Q: A phenylalanine on a helix is the only aromatic residue at this site on the target, an ABM domain-containing protein from Eggerthellaceae. The binder is a 78-residue minibinder.

Target sequence: MIKVVANHVVLESRIDEFLEAGRQMIEASSNDVGNVHYTLNKNVQRGNEFAIIEMWESQEALAAHMESDHFKKYAPLMGSMLVEEPAIDVYEEV

Starting binder: EWVKRWRAFFELVDEFFEARKRGDYRRALRLLRRLARLYPKARSRFALLLSVPYPAKEEGSDVAAEVAELRRELERNR

Predicted complex (target, then binder):
């Protein structure tokens, strides 16, 4: 089981646009083969920070997600609204 | 500015998957190393892409050695 936490520091003026693109990314990605969980989550202390929290059955499933049309469409769009590059951490369940 | 950097990132990701798909594993590894240098906060994701098997025997020890070296590099301090 592979877990991903991808934190996004969003330009405050772009938050609504970011969330709309994120909603579409979440919907599509939740249907990817091997996806267990794919949600967009707001930081409770810093309102312009949002984490995508992901769970995948395998490394292959995550790799295939990165090749998907929705990843290629929405990841660049979401990234274009950030203050800085996203911070991405990948974990294996022990 | 970051729009340009971010677009370049996805161009490199596309090239990585294309190279891997056609069996050009040395190019795929070079692209992965470049991605890790350009986008250090995403290194964990690139380390995961190294976990997908590469056919080391077909490329001899060079591919296997490069995978091992890049894995160590990505797992060390960002």
């Amino acid at each position: 089981m592979i877990k991903v936490v991808a934190n996004h520091v969003v330009l405050e003026s772009r938050i609504d646009e970011f969330l709309e693109a994120g909603r579409q990314m979440i919907e599509a990605s939740s249907n990817d083969v091997g996806n267990v969980h794919y949600t967009l989550n707001k930081n409770v202390q810093r309102g312009n920070e949002f984490a995508i929290i992901e769970m995948w059955e395998s490394q292959e499933a995550l790799a295939a997600h990165m090749e998907s049309d929705h990843f290629k469409k929405y990841a660049p769009l979401m990234g274009s609204m950030l203050v800085e590059e996203p911070a991405i951490d990948v974990y294996e369940e022990v | 500015e970051w729009v340009k950097r971010w677009r370049a990132f996805f161009e490199l990701v596309d090239e990585f998957f294309e190279a891997r798909k056609r069996g050009d594993y040395r190019r795929a590894l070079r692209l992965l190393r470049r991605l890790a240098r350009l986008y250090p906060k995403a290194r964990s994701r690139f380390a995961l892409l190294l976990s997908v098997p590469y056919p080391a025997k077909e490329e001899g020890s060079d591919v296997a050695a490069e995978v091992a070296e890049l894995r160590r590099e990505l797992e060390r301090n960002r």

How should the answers be read?

A: All structures and binding effects are predictions, not measurements, and may be mistaken. Each trial is compared with the parent, the best design so far.

Q: Trial 1 is L48V, in the binder's helix 3. In which direction does it push predicted binding?

A: Nowhere much, so the parent stays. The starting design has no reliable pose. The smaller Val48 rests against the target's Gln59, Leu62 and Val90, but this brings no clear gain.

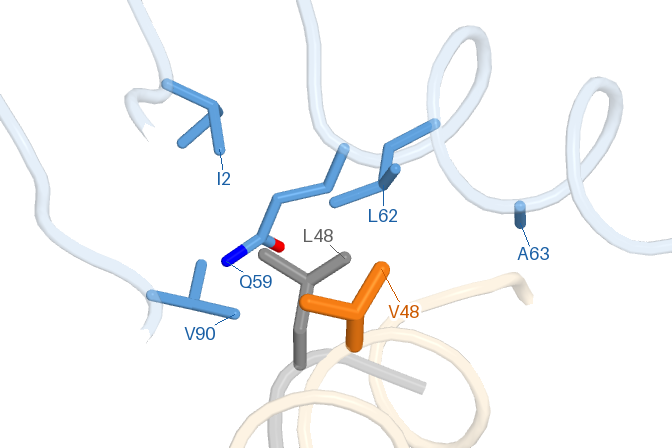
L48V by the target's Gln59, Leu62 and Val90, with old side chains gray, new ones orange and target residues blue. Here and below, any dashes link polar atoms that lie close in one sampled model; the description keeps to bonds found in a majority of the models.

Q: Trial 2. True or false: S51D, in helix 3, makes a weaker binder.

A: False; predicted binding barely shifts, and the mutation is dropped. The binder's placement is uncertain with either serine or negatively charged aspartate.

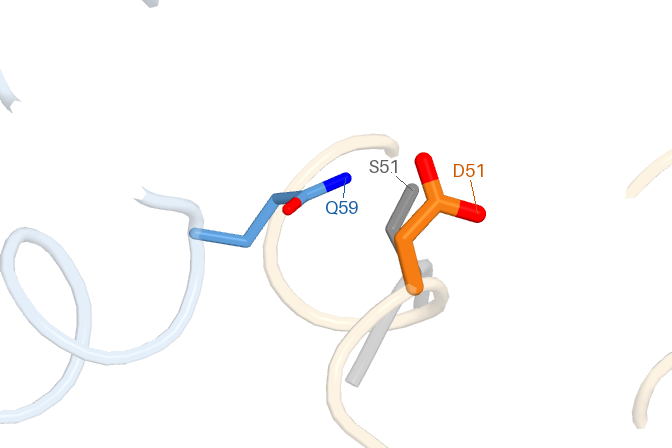
S51D with the target's Gln59.

Q: Is trial 3, W2F in helix 1, bad news for binding?

A: No, the prediction is neutral, and Trp2 stays. Neither aromatic ring gives a dependable pose, so there are no contacts to compare.

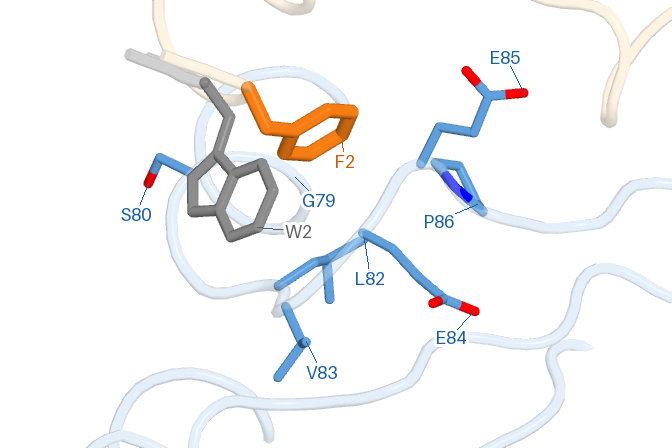
W2F with the target's Gly79, Leu82 and Pro86.

Q: Does trial 4, R5H in helix 1, show enhanced affinity over the parent?

A: No, computed affinity is comparable, and Arg5 stays. The shorter, mostly uncharged histidine finds no lasting contact with the target.

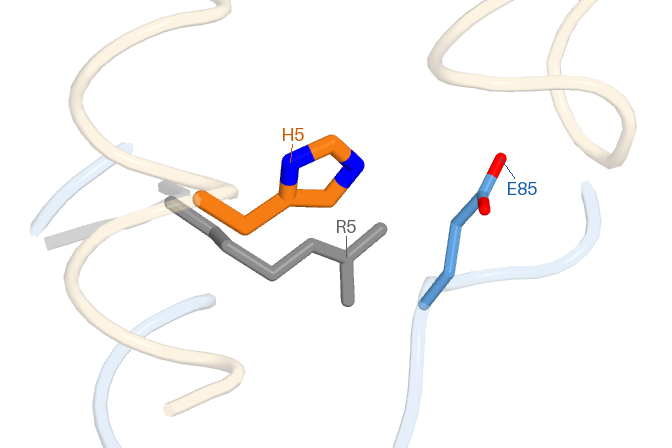
R5H with the target's Glu85.

Q: Were the binder to carry trial 5's F10M+Y39R+A42E, how would it fare?

A: It is predicted to do worse, and the set is discarded. Helix 1 loses an aromatic ring, and a loop loses another while gaining two charges. Neither design docks convincingly, so the cause is unclear.

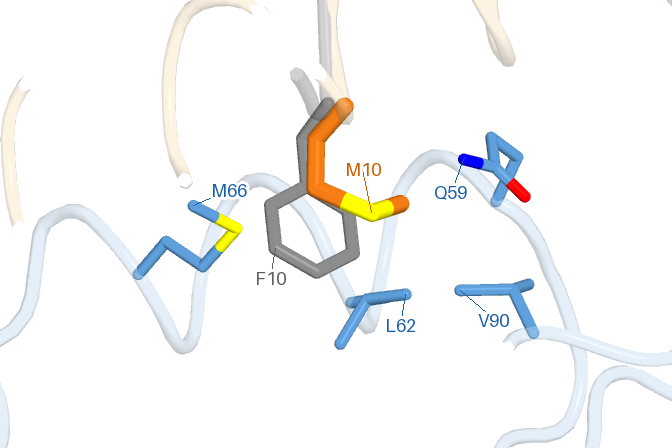
F10M with the target's Gln59, Leu62, Met66 and Val90, the old binder laid onto the new pose.

Q: Which way does trial 6, A42F in that loop, push binding?

A: Predicted binding stays put, and so does Ala42. The large hydrophobic ring leaves the pose as unsettled as the methyl group does.

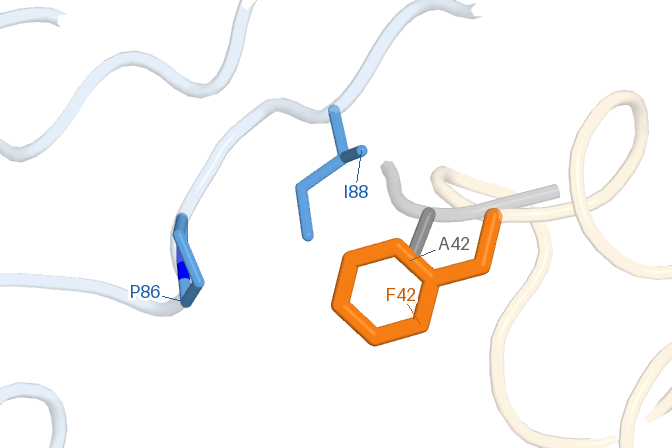
A42F with the target's Pro86 and Ile88.

Q: Trial 7. True or false: S51Q weakens binding.

A: False; little changes in the prediction, and the parent stands. Glutamine has more reach for hydrogen bonding than serine, yet no trustworthy pose emerges.

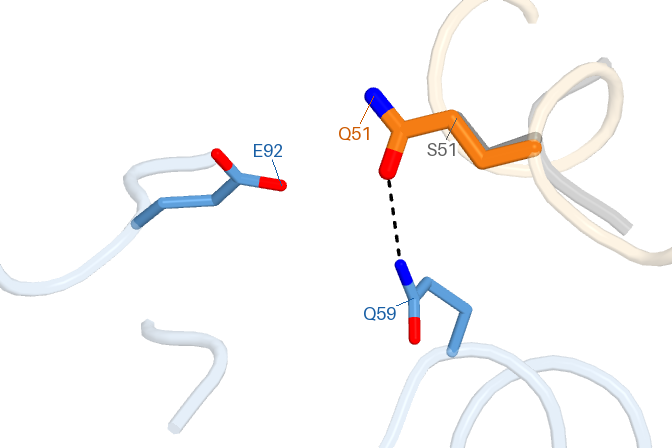
S51Q with the target's Gln59 and Glu92.

Q: Does trial 8, S51E, spell trouble for binding?

A: No, it is computed to be neutral and is set aside. As with aspartate and glutamine, the placement stays uncertain, which suggests that polar swaps here cannot anchor this parent.

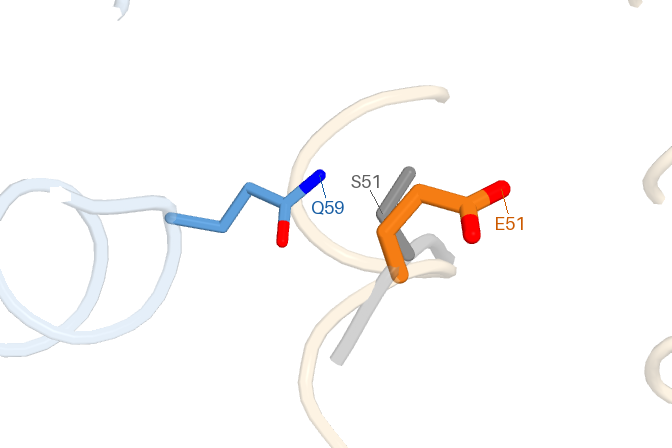
S51E with the target's Gln59.

Q: Does trial 9, V13L in helix 1, enhance affinity?

A: Yes, predicted affinity is enhanced, and this becomes the parent. Where the valine design has no settled pose, Leu13 grazes the target's Met66 and Phe71. Leucine reaches farther toward these hydrophobic residues and suits a helix better than branched valine. Either may help, since so light a touch explains little alone.

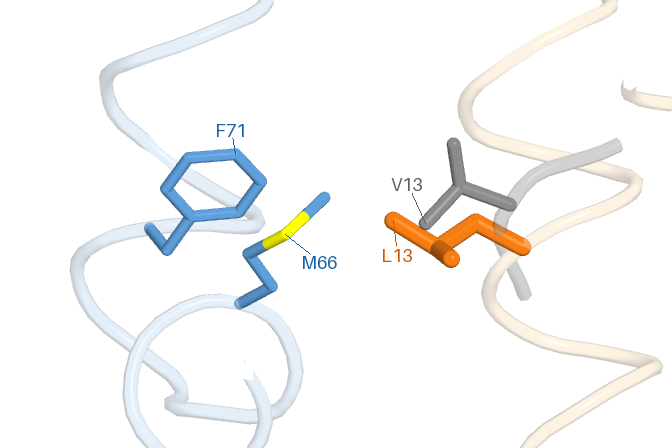
V13L with the target's Met66 and Phe71.

Q: How would the binder fare with trial 10's W6F+F10I, both in helix 1?

A: Likely worse, by the prediction, so both are rejected. In the parent, Trp6 lies against the target's Pro76, Gly79 and Pro86 and hydrogen-bonds to the Pro76 backbone. The binder's Phe10 covers the target's Phe71, Ala75 and Pro76. The variant has no reliable pose. Phenylalanine lacks tryptophan's NH donor and isoleucine has no flat ring, so either loss could be responsible.

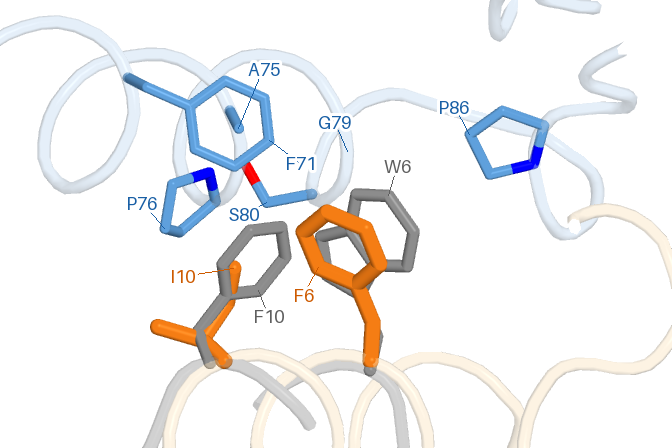
W6F+F10I with the target's Phe71, Ala75, Pro76, Gly79 and Pro86.

Q: In which direction does trial 11, V3P+R45M, move binding?

A: Upward in the prediction, and both carry forward. In helix 3, Arg45 only brushes the target's Ile88 and Val90, whereas Met45 nestles against Met66 and Ile88. A flexible, uncharged chain plausibly suits that greasy surface better. At the start of helix 1, Val3 has no stable contact, while Pro3 skims the target's Ser80.

The binder's Trp2 also trades packing on the target's Gly79 for a hydrogen bond to its backbone, and gains contact with Pro86. The backbone of the binder's Lys41 bonds to the target's Glu85. Neither mutation can be credited alone.

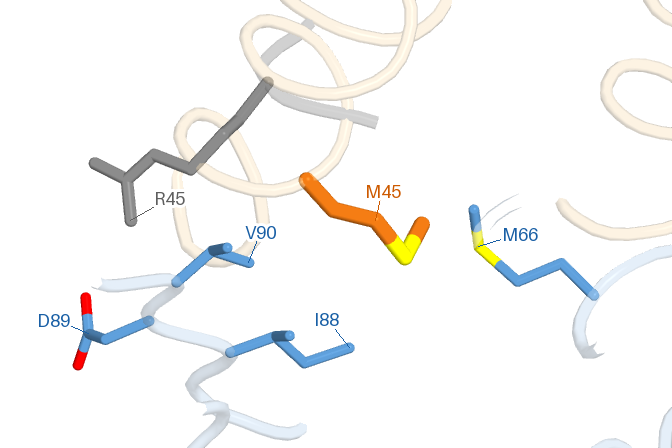
R45M with the target's Met66, Ile88 and Val90.

Q: Trial 12. True or false: F10H+K21R+K57G makes a weaker binder.

A: False, it is predicted to be stronger and becomes the parent. His10 keeps phenylalanine's contacts with the target's Phe71, Ala75 and Pro76, so a more polar ring fits. Lys21, in helix 1, hardly reaches the target's Glu67; Arg21 forms a salt bridge with it, though close to the target's like-charged Lys72. Loop position 57 has no persistent contact either way.

The binder's Leu13 now packs against the target's Phe71 and its Tyr39 against Glu85, while its Ser44 hydrogen-bonds to the Ile88 backbone. The salt bridge may contribute, but no mutation is isolated.

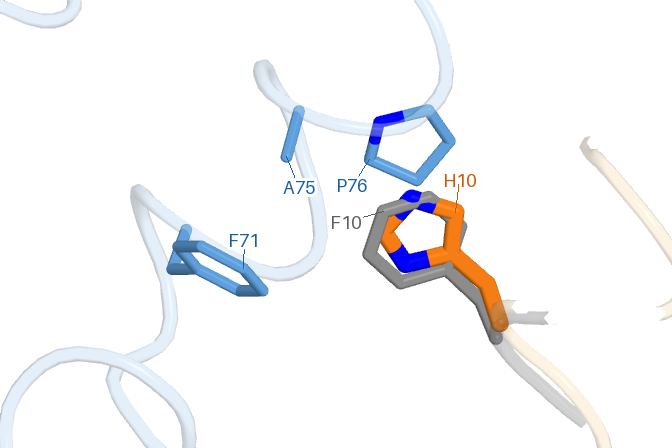
F10H with the target's Phe71, Ala75 and Pro76.

Q: Is trial 13, F17L+A42R+P53K, bad news for binding?

A: Yes, predicted binding suffers badly, and the parent is retained. There, Phe17 in helix 1 leans on the target's Met66 and Glu67, Ala42 sits against Ile88, and Pro53 in helix 3 just reaches Glu60. The variant has no dependable pose. Losing the ring or crowding a charge against Ile88 could explain this, though Lys53 cannot be ruled out.

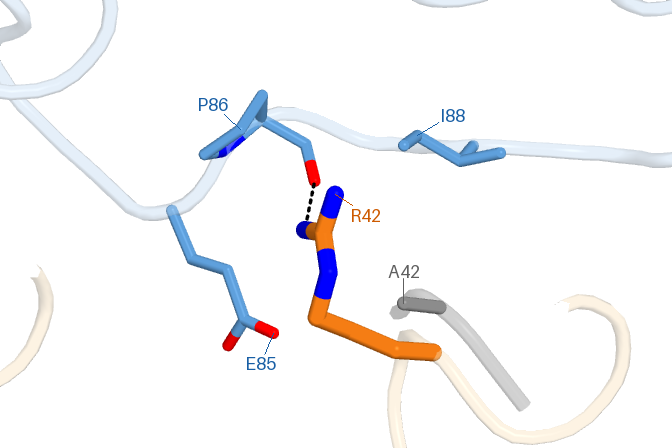
A42R with the target's Glu85, Pro86 and Ile88.

Q: Does trial 14, P53H, show enhanced affinity?

A: Yes, modelled affinity rises, and the mutation is kept. Proline's glancing contact with the target's Glu60 gives way to an equally light one between histidine and Ala63. The binder's Val52 now packs against the target's Glu60 and Ala63, its Leu48 moves from Val90 to Ala63, and its Arg21 is no longer close to Lys72. Proline cannot donate a backbone hydrogen bond, so replacing it may let helix 3 seat better.

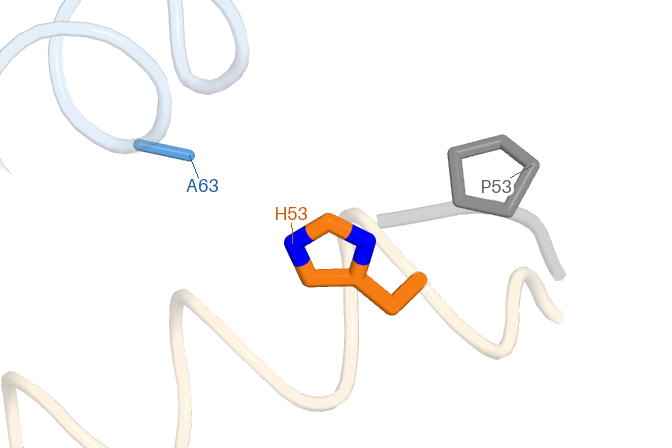
P53H with the target's Ala63, the old binder laid onto the new pose.

Q: Were the binder to carry L48R in trial 15, how would it do?

A: The prediction puts it below the parent, so Leu48 stays. Leucine packs against the target's Gln59, Leu62 and Ala63. Arginine hydrogen-bonds to Gln59 and meets Val90 but leaves Leu62 and Ala63. Since valine is neutral in an earlier parent, this patch seems to prefer a nonpolar side chain.

Farther off, the binder's Trp2 gives up packing on the target's Leu82 and Pro86 while bonding to the Leu82 backbone. The binder's Lys41 loses its bond to Glu85, and its Arg21 nears Lys72 again.

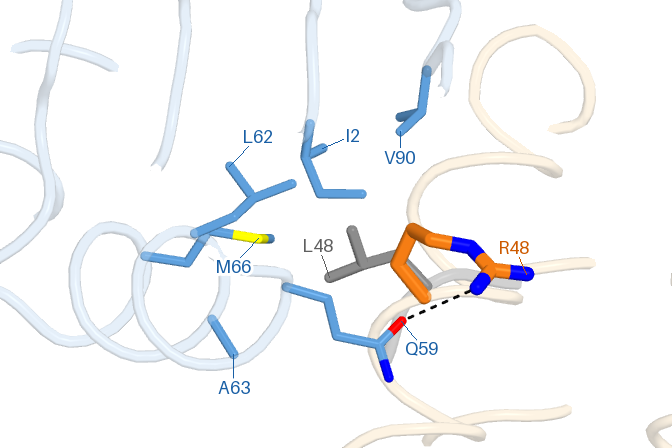
L48R with the target's Gln59, Leu62, Ala63 and Val90.

Q: Which way does trial 16, R7A+L38R+V67A, push binding?

A: Neither way to any real degree in the prediction, so the parent stands. These positions, in helices 1, 2 and 4, make no sustained target contact before or after. The binder's Arg21 approaches the target's Lys72 with no evident cost.

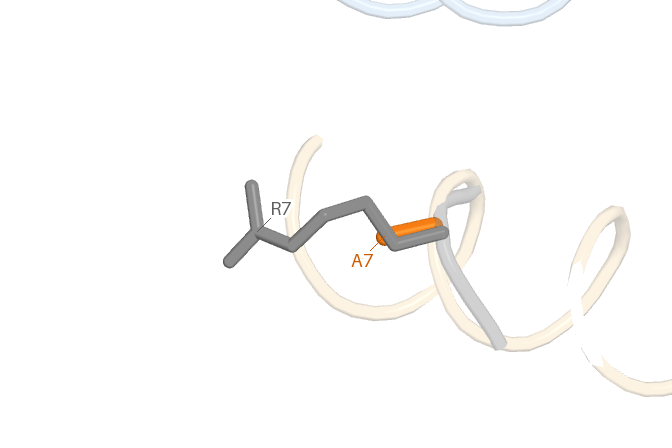
R7A, with no target residue near enough to draw.

Q: Which design is best overall?

A: The one from trial 14, carrying V3P+F10H+V13L+K21R+R45M+P53H+K57G. It has a confidently modelled interface and is predicted to bind far better than the start.

Final binder: EWPKRWRAFHELLDEFFEARRRGDYRRALRLLRRLARLYPKARSMFALLLSVHYPAGEEGSDVAAEVAELRRELERNR

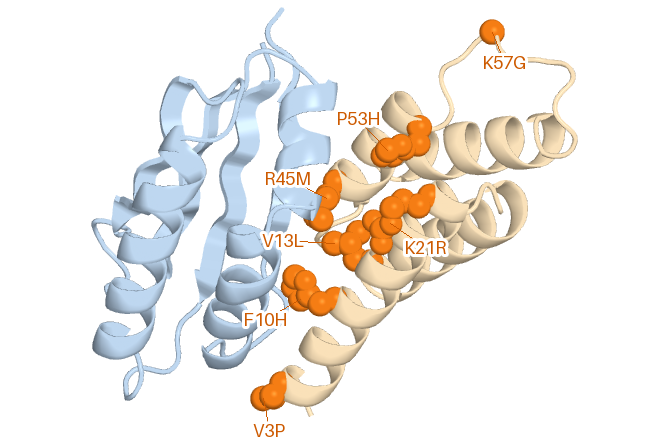
The final complex, target pale blue and binder pale orange, with side chains that differ from the start as orange spheres.

Q: What does this target want from a binder?

A: The predictions favor broad, largely nonpolar packing, edged with hydrogen bonds. In helix 1, Trp2 and Trp6 lie along the target's Pro76 to Pro86 stretch and bond to its backbone. A ring at position 10, leucine at 13 and phenylalanine at 17 cover the target's surface from Met66 to Pro76, including Phe71.

In the binder's loop, Tyr39 rests on the target's Glu85 and the small Ala42 on Ile88. Lys41 forms a salt bridge with the target's Glu84 and pairs backbones with Ile88. In helix 3, hydrophobic Met45, Leu48, Leu49 and Val52 spread over the target's Gln59 to Met66 stretch and Ile88, while Ser44 meets Val90 and Ser51 hydrogen-bonds to Gln59.

The predictions favor histidine over proline at binder position 53 and disfavor arginine at 48. More tentatively, because these mutations come in groups, they argue against charges at 42 and 45, and against shrinking Trp6 or removing the rings at 10 and 17.